# A nanobody against a Roadblock/LAMTOR2 domain

A single cysteine sits on a strand in this binding site, in the company of aromatic side chains, a short run of helix and several loops. The site belongs to a Roadblock/LAMTOR2 domain-containing protein from Bdelloidea, and the binder is a nanobody.

Target sequence: MAFREVEGLLDRILALENVSGYVCMNPTGVPIRTTFDDEYTTKLVTQLHPFLERIKRTANHIGLKSVNELRLKTQKCEFLIRTDKECSFIVVQRQKKTKIETED

Starting nanobody: EVQLVESGGGLVQPGGSLRLSCTTSTSLSKFILMGWYRQAPGKQRELVASIVSSGYTNYADSMKGRFTISRDNARNTVFLEMNNLTTEDTAVYYCNARASGSSPDPPEYWGQGTQVTVSS

Modelled complex:
């Protein structure tokens, strides 16, 4: 699929209220487009690209042909990672804080 | 320090128009997303419109083509053109900007707001 269609989708995703940003990287882990600064972009791709490659290898070994999507949920945010042959997309979503965090 | 200053609010009759301006203390090129929110008395703040650094615009469904967001990079200003105003548009309107950041929670800035009152 053409990269310009992906750019249009990323613009629409960025406009959503709960989206903090995204990174798009090529198959070798080089960032192509990012809304984060260079330092954080580098942290993301250097950590997540090898992790994604390991997940793809694991999936293949257990009989799956591809990994289309990976979600990493944490207390404050969620990383949605989608893969295809030409690009990987990391979209960061922030959870709205609830007014009532009644741990005390 | 990044500052956002709204102007252009005021009192207008139903069916009237207003143009809101949000001027930033820095180049607009530092922001990946800018937008307008509003908050009516007793209601939660809601998105009105936003504009991505690429020029892509997004509007809340309730606008129905009555509002237009635009930006002027040379003047470091984002505008909201509001037409066919009704009393339901009465609210404080806030400018918002999001910059690139070094974390999953990038810096976000808000203006102090400008009052729009639609009344006979």

Every structure and outcome here is computed: a model, not an experiment, judges each change. Numbering runs sequentially along each chain, with no antibody scheme. Target residues are always marked as such, and all others are the nanobody's. Each step mutates the parent, meaning the best design so far.

## The target helix and the CDR3 loop

Step 1. True or false: would Y56→H with D105→H cost the nanobody some predicted binding?

Prediction: True, binding is lost. In CDR2, Y56 lies across target helix residues D11, R12 and A15, while the smaller histidine reaches only D11. In CDR3, D105 grazes target R94, and H105 instead hydrogen-bonds to the backbone of target K76. The lost helix coverage may outweigh that bond.

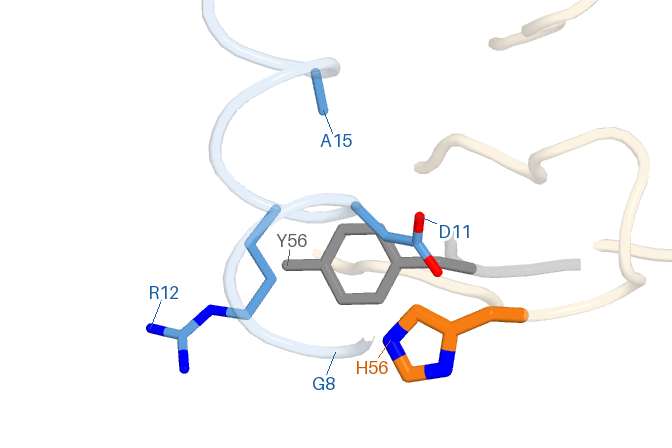
Y56→H beside target D11, R12 and A15, with the old side chain gray, the new one orange and target residues blue. Each close-up shows one of several predicted models, with close polar atoms joined by dashes; a bond that most other predictions lack is treated as absent in the text.

Step 2. How do S50→N, S100→R and D105→G affect predicted affinity?

Prediction: Affinity increases. In CDR2, S50 hardly reaches target A15, but N50 rests against it and hydrogen-bonds to its backbone. In CDR3, R100 trades serine's bond to the backbone of target T35 for one to T34, and stretches along target T35, F36 and D37. G105 makes no lasting contact, while framework L47 now meets target E17. The longer side chains plausibly help, though none is tested alone. All three mutations enter the parent.

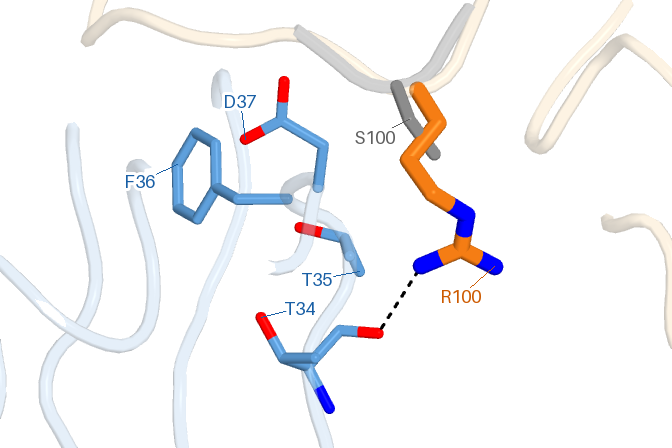
S100→R with target T34, T35, F36 and D37.

## The middle of the site and the flanks of CDR3

Step 3. Is predicted binding preserved, improved or reduced after I32→S, N58→D and R98→S?

Prediction: Greatly reduced. In the parent, I32 of CDR1 touches target L14 and T35, N58 of CDR2 touches target A15, and R98 of CDR3 hydrogen-bonds to the backbone of target V19. The mutant cannot be placed reliably, so its contacts are unknown. Short serines may give up too much nonpolar surface and reach.

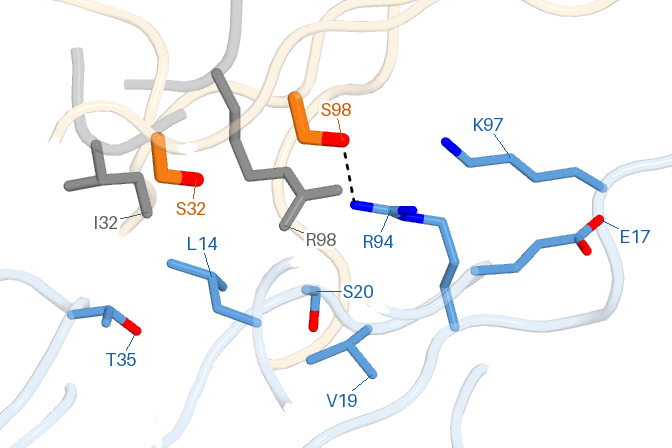
I32→S and R98→S with target L14, V19, T35 and R94.

Step 4. Do N50→S, R100→S and P107→E strengthen or weaken the modelled complex?

Prediction: They weaken it. S50 gives up the bond to target A15. S100 bonds to target S20 and T35 but no longer lies along F36 and D37, and CDR3 position 107 makes no consistent contact either way. The nanobody shifts, gaining contacts around target L14 and A15 while I32, L47 and Y56 each lose some. This suggests that N50, R100 or both help seat it.

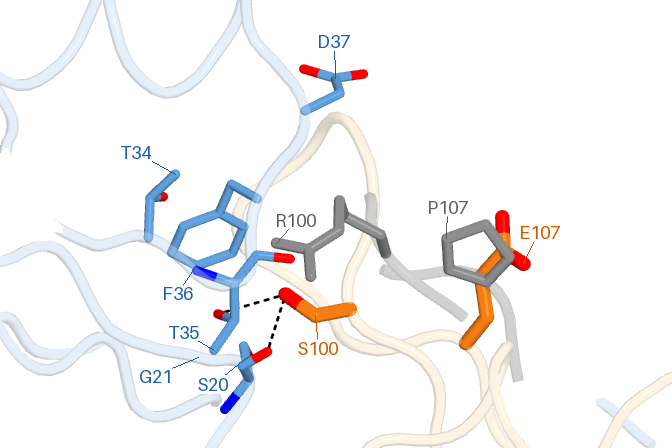
R100→S and P107→E with target S20, T34, T35, F36 and D37.

Step 5. What do R100→S, P107→I and E108→D do to predicted affinity?

Prediction: They lower it sharply. S100 bonds to the backbone of target T35 and touches F36, covering less than arginine does. I107 finds no partner, and D108 keeps the CDR3 salt bridge that E108 makes with target R94. Small gains elsewhere come with I32 leaving target L14 and P104 leaving target C77. Both returns to S100 fare badly, which hints that arginine's reach matters, although P107 also changes each time.

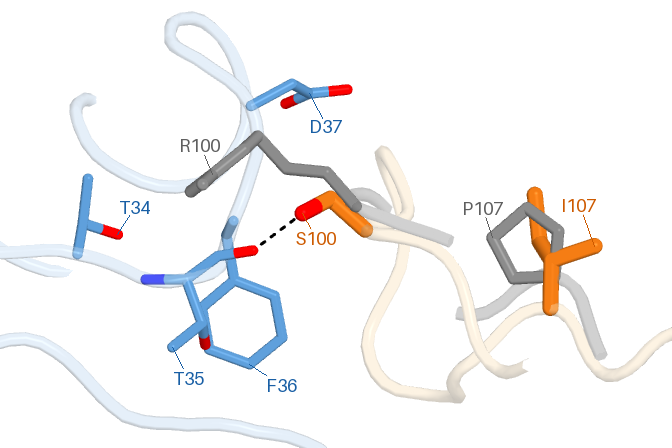
R100→S and P107→I with target T34, T35, F36 and D37.

Step 6. True or false: would I32→V with G105→F cost some predicted binding?

Prediction: False; the nanobody gains binding. V32 keeps isoleucine's contacts with target L14 and T35. Where glycine offers no side chain, F105 lays a ring against target K76 and C77. V52 also meets target L14, and R98 adds contact and a backbone hydrogen bond at target S20. The ring is a likely contributor, since it suits cysteine and the nonpolar stem of lysine, but the mutations are not separated. Both join the parent.

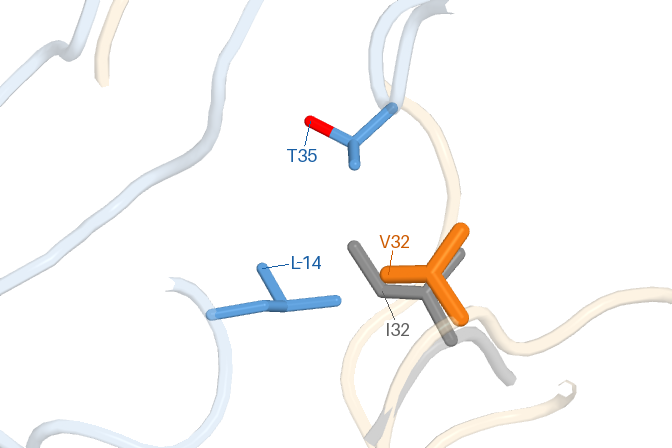
I32→V with target L14 and T35.

## CDR3 against the target strands

Step 7. What is the effect of P104→Y and P106→Q on predicted affinity?

Prediction: Affinity decreases. P104 nestles against target Y40, C77 and F79 while its backbone bonds to target S20. Y104 moves that bond to target Y40 and leans on K76 and C77, leaving F79, as F105 loses target K76. P106 touches target S20 and F36, whereas Q106 bonds to the S20 backbone and loses F36. Compact, rigid prolines may fit this aromatic surface better.

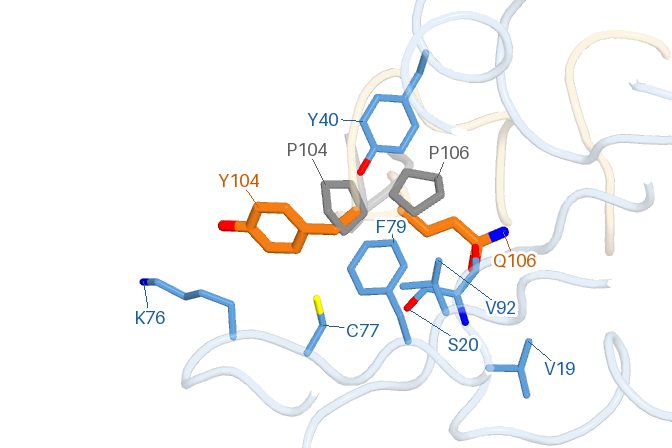
P104→Y and P106→Q with target S20, Y40, K76, C77 and F79.

Step 8. After R98→K and P106→G, is predicted binding preserved, improved or reduced?

Prediction: Reduced. R98 hydrogen-bonds to the backbone of target V19 and S20, despite the like charge of target R94 nearby. Lysine keeps the charge but only brushes target E17 and V19, so arginine's forked, bond-donating tip may be what counts. G106 also surrenders proline's contacts with target S20 and F36, and probably loosens the loop.

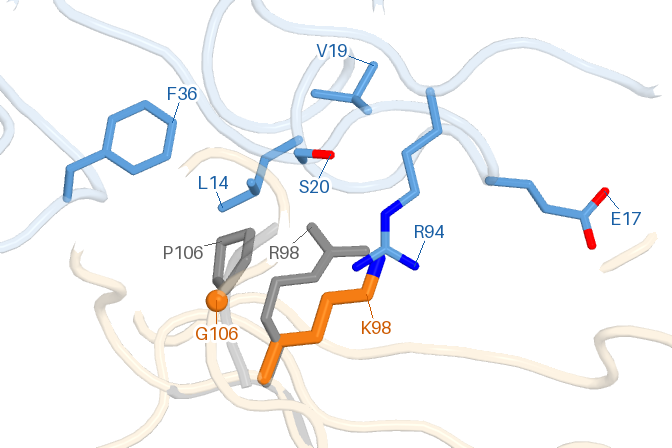
R98→K and P106→G with target E17, V19, S20, F36 and R94.

Step 9. Do R98→W and P104→L strengthen or weaken the modelled complex?

Prediction: They weaken it severely. No trustworthy arrangement emerges to show the new contacts. Tryptophan is unlikely to copy R98's bonds to the backbone of target V19 and S20. Leucine is nonpolar enough for target Y40, C77 and F79, but lacks proline's backbone constraint. Either change could be responsible.

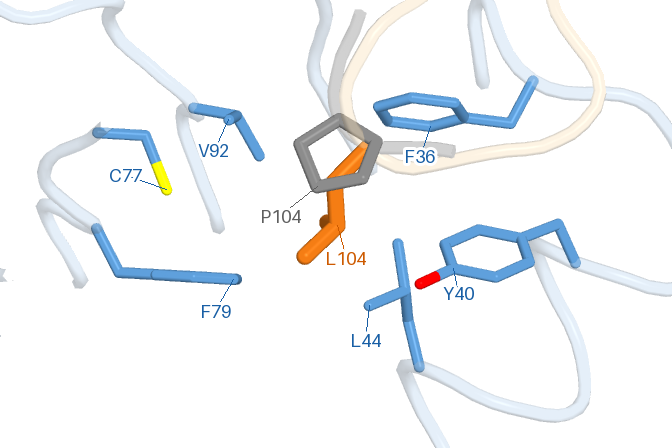
P104→L with target F36, Y40, C77 and F79.

## CDR2 and the CDR3 tip

Step 10. What do Y56→K and S103→W do to predicted affinity?

Prediction: They lower it steeply. Again the model finds no dependable placement. Lysine replaces the ring covering target D11, R12 and A15 and could repel R12. In CDR3, S103 only skims target F36 and Y40, but light contact need not mean there is room for tryptophan.

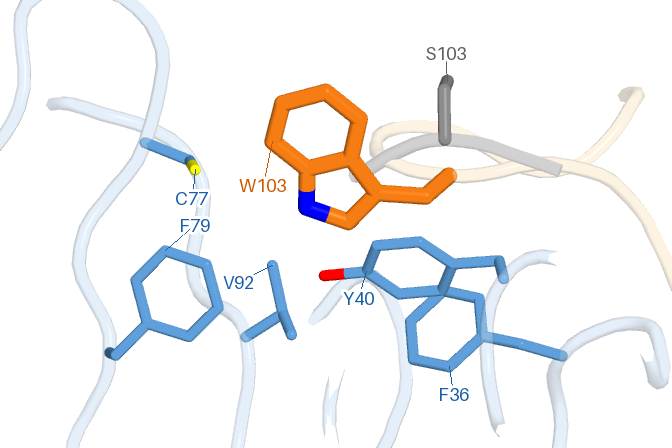
S103→W with target F36, Y40, C77 and F79.

Step 11. True or false: would S54→Y with Y56→M cost some predicted binding?

Prediction: True, much binding is lost. In CDR2, S54 hydrogen-bonds to target D11, whereas Y54 drops that bond and touches target R33. M56 contacts target G8 and D11, leaving R12 and A15, and L47, R98 and R100 lose contacts too. Moving the ring from position 56 to 54 seems a poor match for the helix.

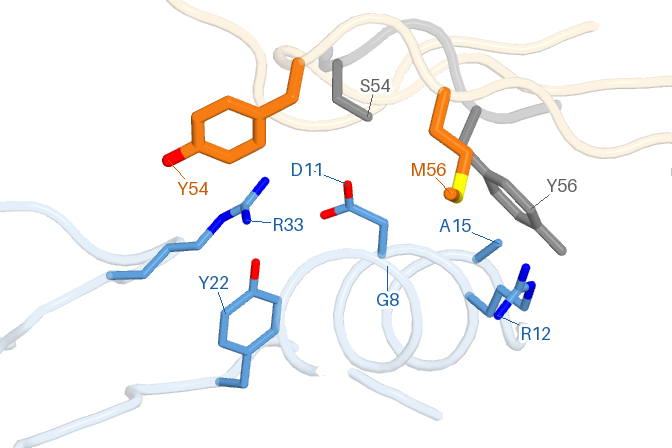
S54→Y and Y56→M with target G8, D11, R12, A15 and R33.

Step 12. How do S54→T, P104→R and F105→W affect predicted affinity?

Prediction: Affinity decreases greatly. T54 keeps the bond to target D11. R104 retains the parent's contacts with target S20, Y40 and C77 but loses F79. W105 extends beyond target K76 and C77 to R94, and E108's salt bridge to that residue disappears. The larger ring may disturb the bridge, and arginine may be unwelcome near the target's positive charges.

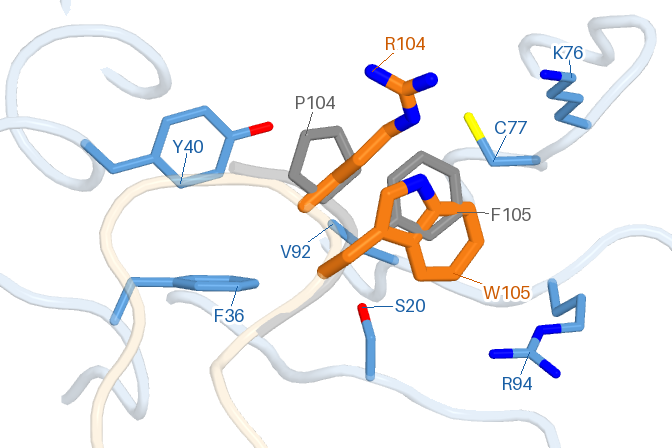
P104→R and F105→W with target Y40, K76, C77 and R94.

## The nonpolar contacts and the edges of the site

Step 13. Is predicted binding preserved, improved or reduced with V32→L, V52→T and S54→T?

Prediction: Greatly reduced. L32 keeps target T35 but loses L14. In CDR2, V52 rests on target D11 and L14, while polar T52 scarcely meets D11. T54 still bonds to target D11, and CDR3 rearranges some contacts. With positions 32 and 52 both off target L14, lost nonpolar cover is a plausible cause.

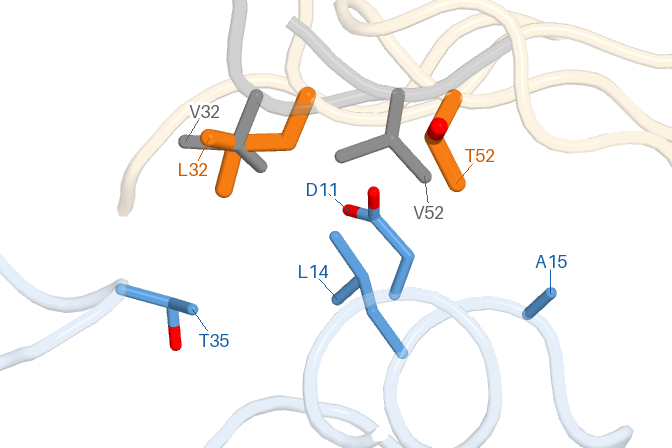
V32→L and V52→T with target D11, L14, A15 and T35.

Step 14. Do V52→P and F105→Y strengthen or weaken the modelled complex?

Prediction: They weaken it greatly. Y105 touches target K76 and C77 just as phenylalanine does. P52 keeps target D11 but loses L14, while L47 leaves target E17 and Y56 leaves target A15. The losses cluster around CDR2, suggesting that proline distorts it, though tyrosine's hydroxyl cannot be ruled out.

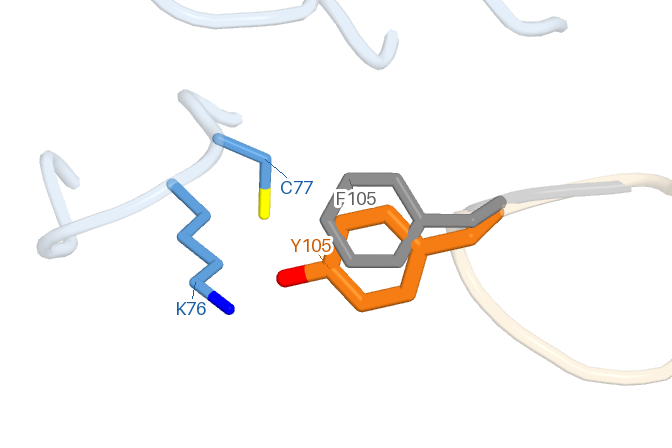
F105→Y with target K76 and C77.

Step 15. What do P104→R and F105→I do to predicted affinity?

Prediction: They lower it. R104 leaves target Y40 and F79 and approaches the like charge of target K76. It also bonds to the backbone of target T102 and forms a salt bridge with target E103. I105 abandons target K76 and C77 for target E101 and T102. These new partners lie in the target's charged, probably flexible tail and apparently fail to compensate.

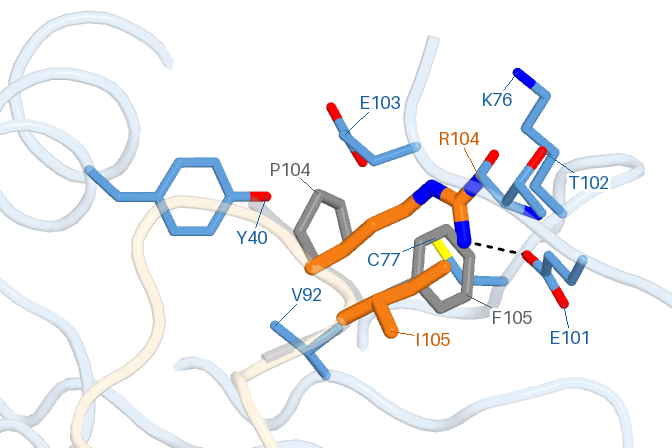
P104→R and F105→I with target K76, C77, E101, T102 and E103.

Step 16. True or false: would Y56→F, N58→M and S102→K cost some predicted binding?

Prediction: True, binding is lost. F56 keeps tyrosine's contacts, and M58 extends from target A15 to R12 and L16. In CDR3, S102 grazes target D37 and Y40, while K102 forms a salt bridge with D37. However, N50 loses its close fit to target A15, and R100 and P106 both leave target F36. Those indirect losses may matter, but the contacts do not clearly explain the result.

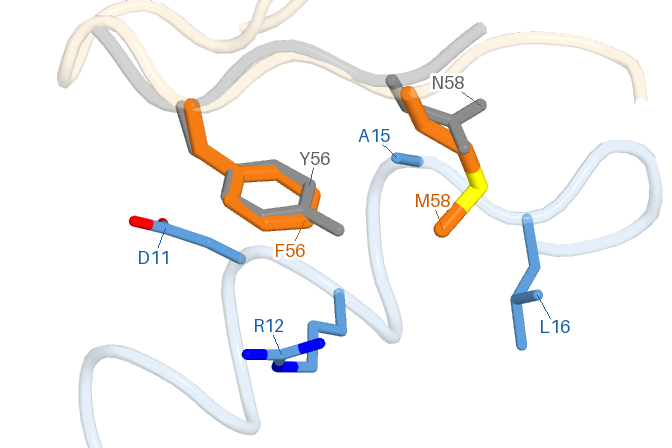
Y56→F and N58→M with target D11, R12, A15 and L16.

## What this target wants from a binder

The best design is the parent from step 6, which differs from the start by I32→V, S50→N, S100→R and D105→F. It is predicted to bind far better than the start, with moderate confidence in the modelled interface.

Final nanobody: EVQLVESGGGLVQPGGSLRLSCTTSTSLSKFVLMGWYRQAPGKQRELVANIVSSGYTNYADSMKGRFTISRDNARNTVFLEMNNLTTEDTAVYYCNARARGSSPFPPEYWGQGTQVTVSS

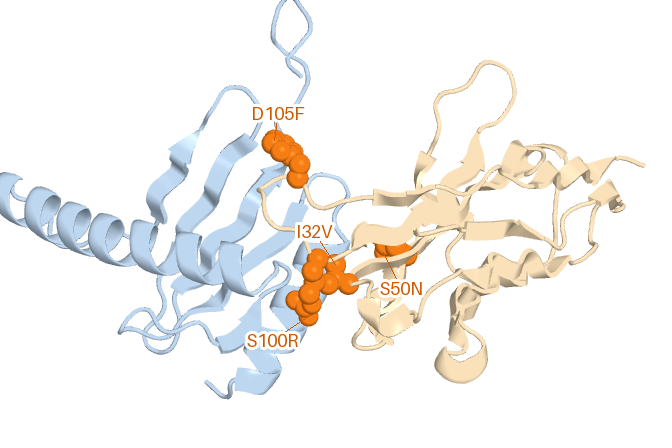
The final complex, with the target pale blue, the nanobody pale orange and side chains that differ from the start as orange spheres.

Because mutations always come in groups, these preferences are inferences. Along the target helix, the predictions favor compact nonpolar V32 and V52 over target L14, N50 bonding to the backbone of target A15, a small hydroxyl at 54 for target D11, and Y56 spanning target D11, R12 and A15.

In CDR3, they favor arginines at 98 and 100 that reach the backbone of target V19, S20 and T34. They also favor P104 against target Y40, C77 and F79, F105 against target K76 and C77, P106 against target F36, and E108 paired with target R94.

The predictions discourage replacing those arginines or prolines, putting a polar residue or proline at 52, and adding bulk at 54 or 103. They also discourage trading contact with target L14, F36 or F79 for new hydrogen bonds or salt bridges at the edges of the site.